Interviewer: What is the target, and where does the binder sit?

Designer: It is a DUF1653 domain-containing protein from Pseudomonadota. The site spans several strands and nearby loops, and a 75-residue minibinder meets it mainly through its second and third helices. All structures and outcomes here are model predictions, not experimental results.

Interviewer: The target's sequence is: MKIVPGIYRHYKGPLYEVLGTATHSETGELLVMYRALYGEFGLWARPAGMFEESVAHEGQTLPRFALVKAF

The starting binder is: SRDERLIRAIYALIAETEALIAQIKDEALRKEIEKNFNKFKAVALKKVKEKRKLGFMARNLSYAKRLVREVVAPQ

Predicted starting complex, target first:
Amino acid sequence: MKIVPGIYRHYKGPLYEVLGTATHSETGELLVMYRALYGEFGLWARPAGMFEESVAHEGQTLPRFALVKAF
Amino acid sequence: SRDERLIRAIYALIAETEALIAQIKDEALRKEIEKNFNKFKAVALKKVKEKRKLGFMARNLSYAKRLVREVVAPQ
Repeated sequence: MKIVPGIYRHYKGPLYEVLGTATHSETGELLVMYRALYGEFGLWARPAGMFEESVAHEGQTLPRFALVKAF
Repeated sequence: SRDERLIRAIYALIAETEALIAQIKDEALRKEIEKNFNKFKAVALKKVKEKRKLGFMARNLSYAKRLVREVVAPQ
């Protein structure tokens, strides 16, 4: 799945803005750059594969991050 | 004073962002965005009462307003 900038929902409920992707300068790993839309708007990075994963939650298979609104 | 200007800006940004949220036509999306913003609003108002991190809160509210504008923008 192509990771587009936009607002995403984490499977536990909180919202994030995905800003885009970056290549880790040391490892070459593709990272998704995203910001929490709560608290102090922390900036996070996660390997793209892990960002795109599905997870088991409360008896369902859900995307770890679901696209809510593409920018 | 700087604090007074920042506090006025914070309240203005809150009001402006709430007006933009009201323009979101998709009811489910609007409610989800509103719920998220209300949590941030509570944090910002606490900092206003404490007179701490005012510049940081104003900057984050400006960012929140820009994001909501993107949500309501045509395209």

Each mutant is made from the best design so far, the parent, and compared with it. What does E70→Y in helix 3 do?

Designer: It is expected to reduce affinity. The binder's E70 rests against target F71, but the tyrosine mutant has no reliably predicted pose, so contacts cannot explain the loss.

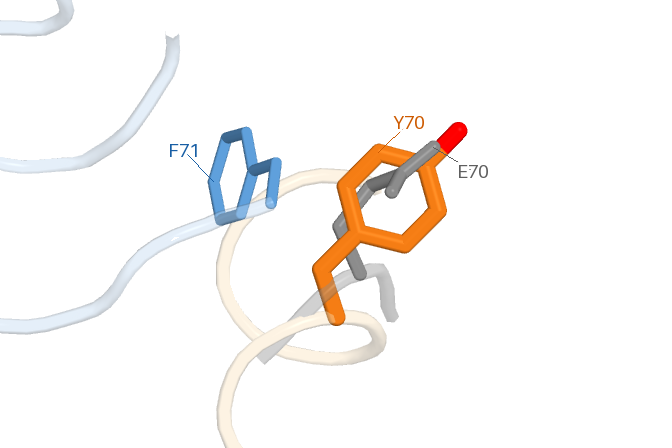
E70→Y beside target F71, with the old side chain gray, the new one orange and target residues blue. The close-ups each come from a single predicted structure, whose polar contacts are dashed; the text goes by what most predictions agree on, which may be fewer bonds.

Interviewer: And R66→Y, one turn earlier?

Designer: This too is expected to reduce affinity. R66 only grazes target E17, and the mutant's placement is uncertain, leaving the cause open.

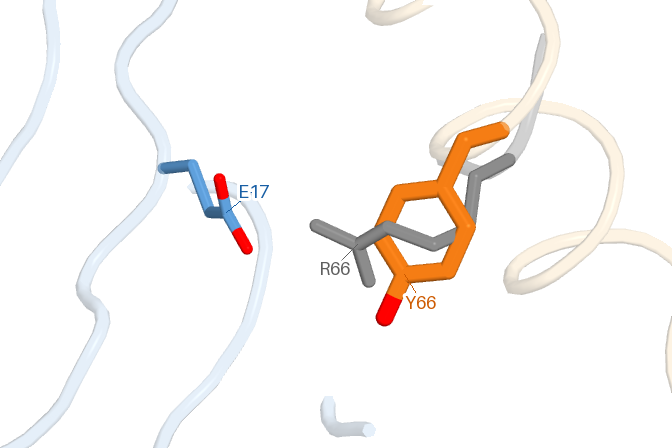
R66→Y beside target E17.

Interviewer: What about Y63→M with V71→I, both in helix 3?

Designer: Together they are expected to reduce affinity sharply. The binder's Y63 hydrogen-bonds to target E17 and lies against R35, L37 and F41, while its V71 meets target F71. Methionine lacks tyrosine's ring and hydroxyl, but the new pose is unclear and neither substitution can be blamed alone.

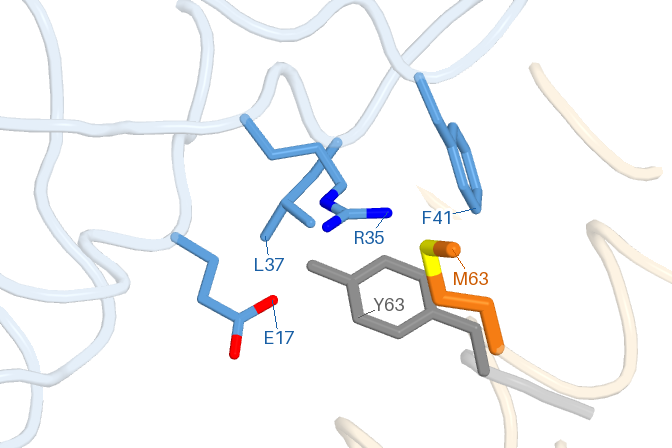
Y63→M with target E17, R35, L37 and F41.

Interviewer: How does E70→K fare?

Designer: It is expected to enhance affinity, and becomes the parent. Lysine keeps the contact with target F71 and adds a salt bridge to E17, probably because its long hydrocarbon stem can lie along the ring while its positive tip reaches the acid. Binder L29 also settles against target K69.

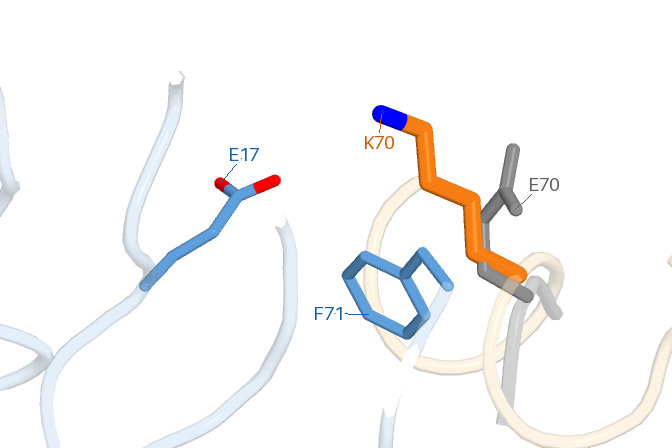
E70→K with target E17 and F71.

Interviewer: What happens with L29→K in helix 2?

Designer: That is expected to reduce affinity greatly. Leucine touches target K69, whereas lysine leans on V68 and brings a positive charge close to K69, which suggests repulsion. The bridge from binder K70 to target E17 also disappears.

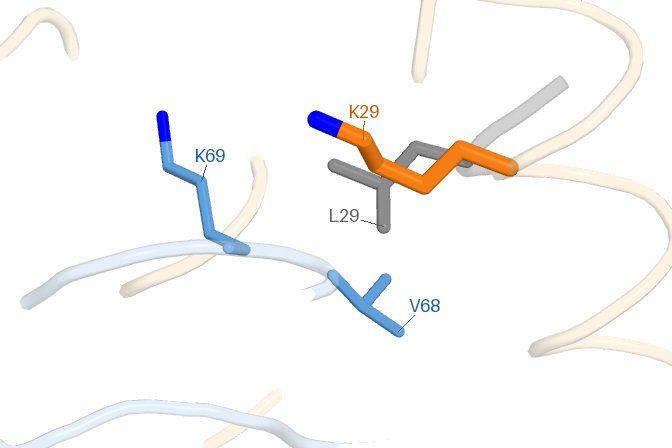
L29→K with target V68 and K69.

Interviewer: And N36→D, further along that helix?

Designer: A large reduction in affinity is expected. N36 touches target L15 and hydrogen-bonds to the backbone of L37. Aspartate's side chain cannot donate a hydrogen bond, which may matter, though there is no dependable pose to confirm it.

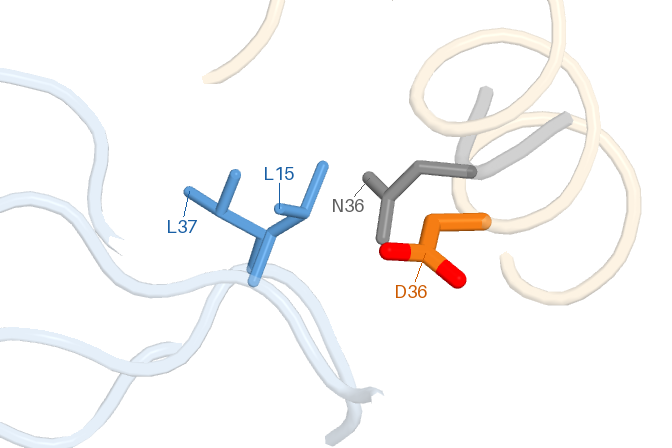
N36→D with target L15 and L37.

Interviewer: What does L67→Y do in helix 3?

Designer: It is expected to enhance affinity and is carried forward. Leucine contacts target I7, E17, L37 and F71; tyrosine keeps I7 and L37 and reaches F41, as binder A64 now does. The larger ring seems to suit this hydrophobic patch, even though binder Y63 loses its E17 hydrogen bond and L37 contact, and binder F56 leaves target E40.

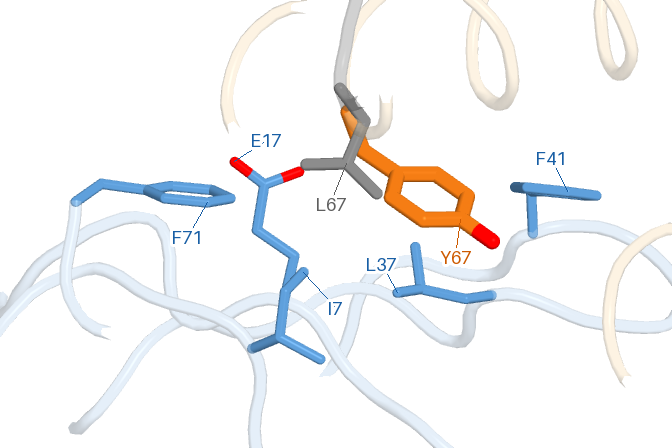
L67→Y with target I7, E17, L37, F41 and F71.

Interviewer: And V71→L, a turn further on?

Designer: Leucine there is expected to reduce affinity. It keeps valine's contact with target F71 but trades I7 for K69, and binder Y67 slips off target F41. The compact valine probably fits better.

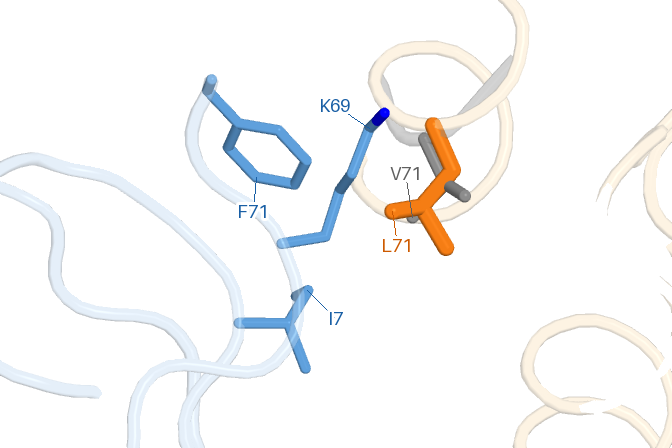
V71→L with target I7, K69 and F71.

Interviewer: What about Y67→R?

Designer: It is expected to reduce affinity severely. Y67 covers target I7, L37 and F41, a nonpolar surface likely to suit a charged group poorly, although the mutant cannot be placed with confidence.

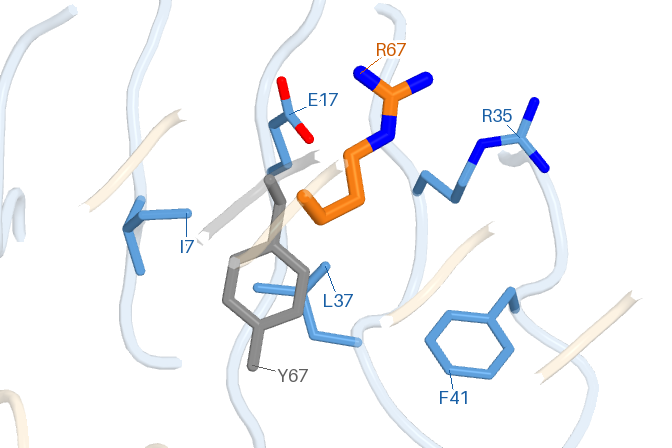
Y67→R with target I7, E17, R35, L37 and F41.

Interviewer: How does E32→Q in helix 2 compare?

Designer: Reduced affinity is expected. Both side chains touch target L15, but glutamate's salt bridge with R9 becomes a hydrogen bond. Since their shapes are so similar, the charge is probably what counts.

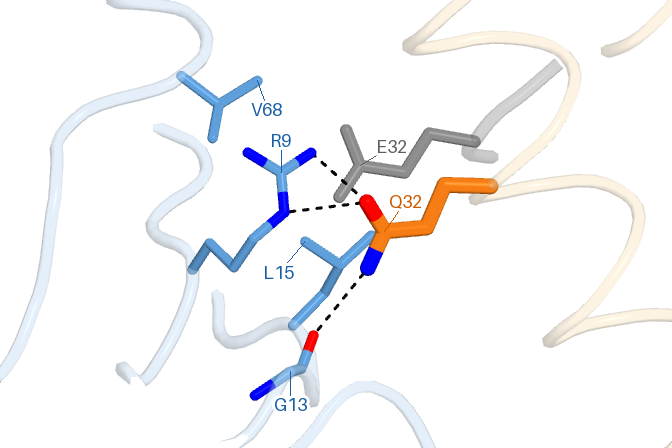
E32→Q with target R9, G13, L15 and V68.

Interviewer: And K70→V?

Designer: Valine is expected to reduce affinity markedly. Lysine engages both E17 and F71 on the target, and a short, neutral side chain cannot form that salt bridge. This explanation is an inference, as the mutant's pose is uncertain.

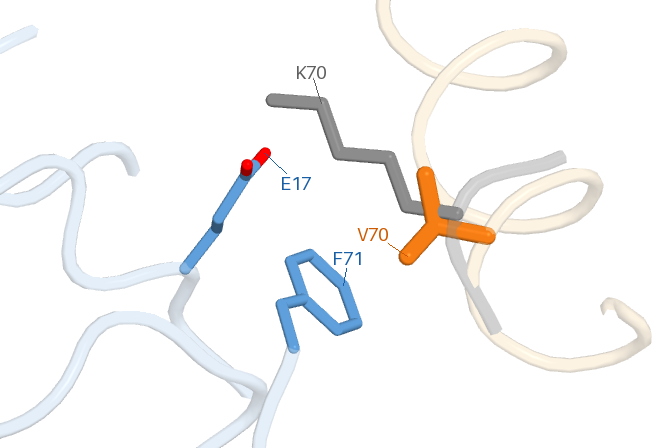
K70→V with target E17 and F71.

Interviewer: What does P74→A do at the end of helix 3?

Designer: It is expected to enhance affinity, giving a new parent. Proline makes no lasting contact, while alanine meets target F71 and may also favor the helix. Binder F40 gains target Y38 and G39, although binder L29 loses its packing against target K69, and binder N36 loses both its contacts.

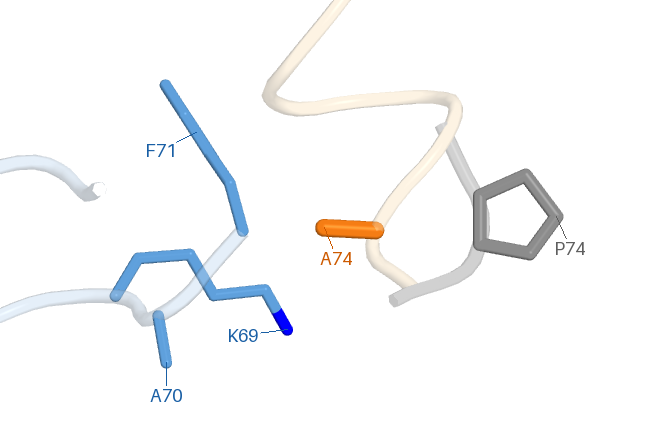
P74→A with target K69, A70 and F71, the old binder overlaid on the new pose.

Interviewer: What about R59→V with Y63→I, in the same helix?

Designer: The pair is expected to reduce affinity. Valine removes a positive charge near target R35, but also a hydrogen bond to the backbone of E40. Isoleucine retains tyrosine's contacts with target R35 and F41. Elsewhere, binder F40 loses Y38 and G39, and binder Y67 loses F41. The two substitutions' effects cannot be separated.

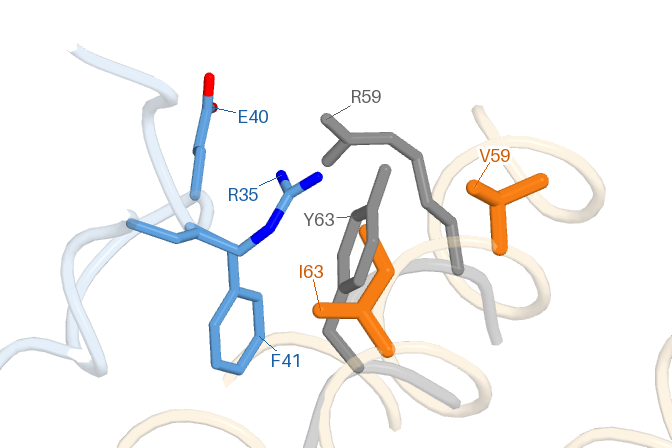
R59→V and Y63→I with target R35, E40 and F41.

Interviewer: And L29→F?

Designer: Affinity is expected to stay about the same, so the parent stands. Leucine now only brushes target V68 and K69; phenylalanine sits against I7 and V68, with no evident benefit.

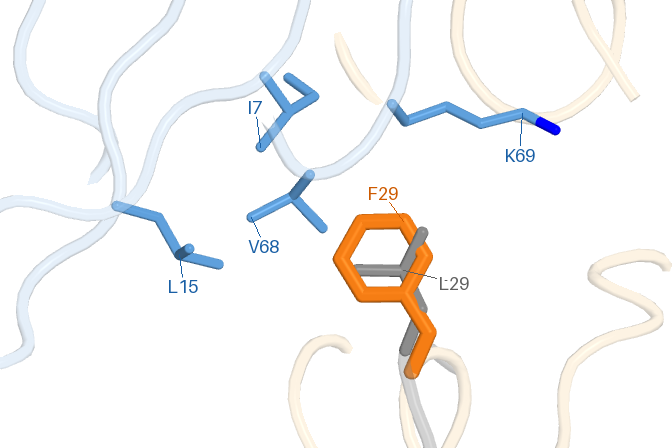
L29→F with target I7, L15, V68 and K69.

Interviewer: How does K70→Y fare?

Designer: It is expected to reduce affinity greatly. Tyrosine still touches target F71 but gives up the salt bridge to E17. Binder R66 pairs with E17 instead, apparently without making up the loss.

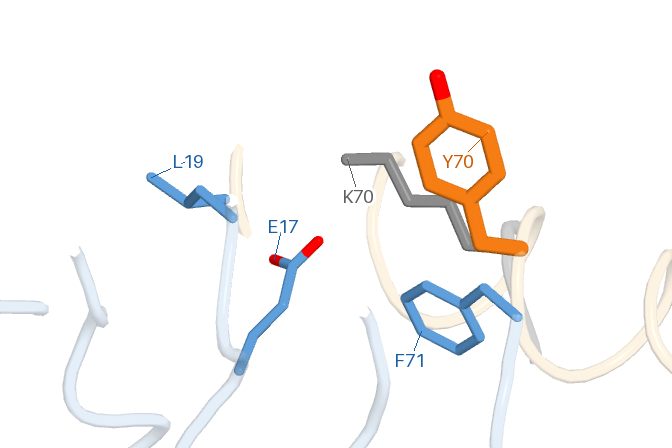
K70→Y with target E17, L19 and F71.

Interviewer: What happens with F40→K in helix 2?

Designer: That substitution is expected to reduce affinity. Phenylalanine spreads across target L37, Y38, G39 and F41. Lysine keeps F41 and hydrogen-bonds to the G39 backbone, while binder R59 loses its bond to the backbone of target E40. A charge may be poorly suited beside F41's ring.

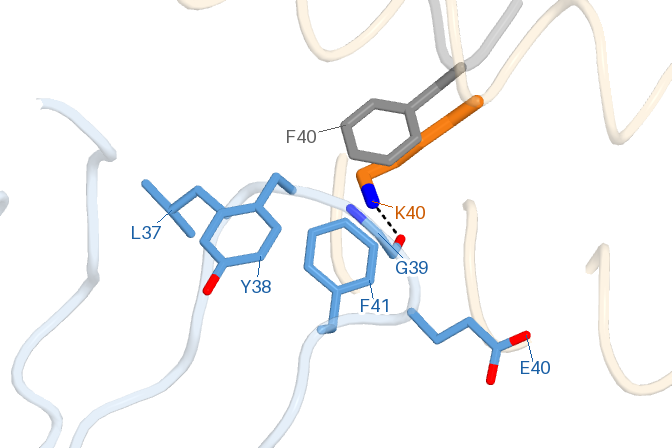
F40→K with target L37, Y38, G39, E40 and F41.

Interviewer: And A64→Y in helix 3?

Designer: A steep reduction in affinity is expected. Either residue touches target F41, but with tyrosine, binder F40 loses Y38 and G39, and binder R59 loses its backbone hydrogen bond to target E40. The added bulk plausibly crowds this target loop.

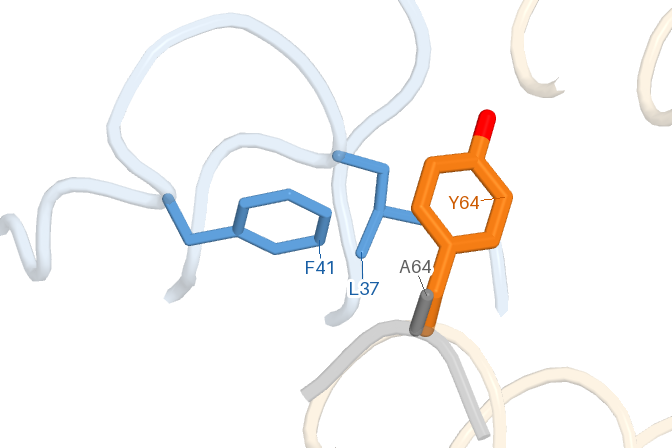
A64→Y with target L37 and F41.

Interviewer: What about F40→L in helix 2 with F56→I in helix 3?

Designer: Together they are expected to enhance affinity, and both are kept. Of phenylalanine's contacts, L40 retains only target F41, while I56 skims target E40 where F56 has no stable contact. Binder R59 exchanges its backbone hydrogen bond for a salt bridge with target E40, and binder N60 gains a hydrogen bond to the same residue. These polar contacts may explain the gain, but neither substitution can be credited alone.

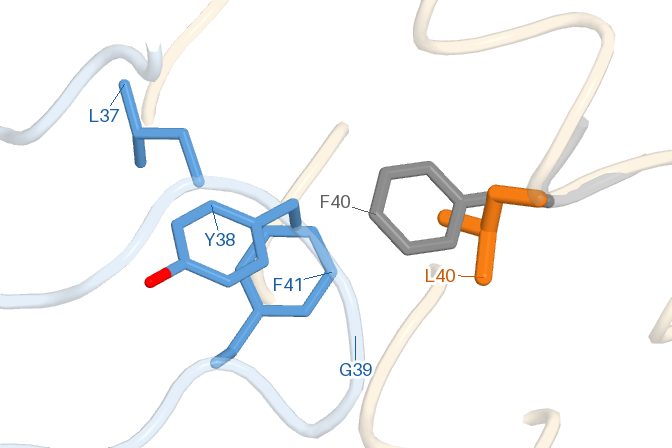
F40→L with target L37, Y38, G39 and F41.

Interviewer: Which design comes out best overall?

Designer: The one carrying F40→L, F56→I, L67→Y, E70→K and P74→A, a combination expected to enhance affinity greatly over the start, with a confidently predicted interface. Its sequence is: SRDERLIRAIYALIAETEALIAQIKDEALRKEIEKNFNKLKAVALKKVKEKRKLGIMARNLSYAKRYVRKVVAAQ

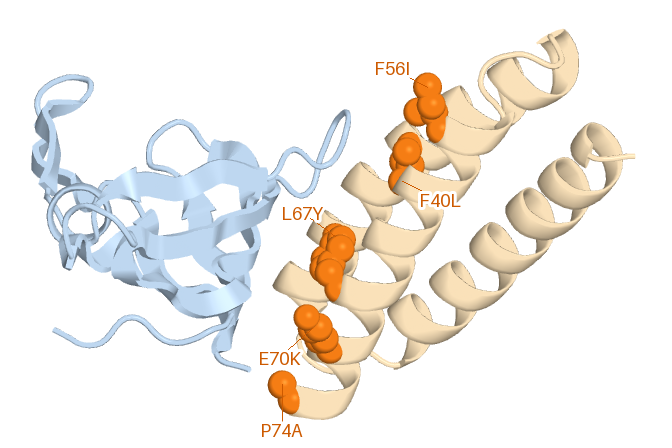
The final complex, with the target pale blue, the binder pale orange and side chains that differ from the start as orange spheres.

Interviewer: So what does this target want from a binder?

Designer: The predictions favor a closely fitted hydrophobic center. Binder position 67 suits an aromatic ring over target I7, L37 and F41. Around F41, they favor a nonpolar residue at binder position 40, a small one at 64 and probably tyrosine at 63, though that position changes only in paired substitutions. Compact residues at binder positions 71 and 74 suit target F71.

Around this center, they favor complementary charges: binder K70 for target E17, binder E32 for target R9 and, less certainly, binder R59 with the polar N60 for target E40. They argue against removing those charges, placing positive ones at binder positions 29, 40 or 67, adding bulk at 64 or 71, or using aspartate at 36 or tyrosine at 66.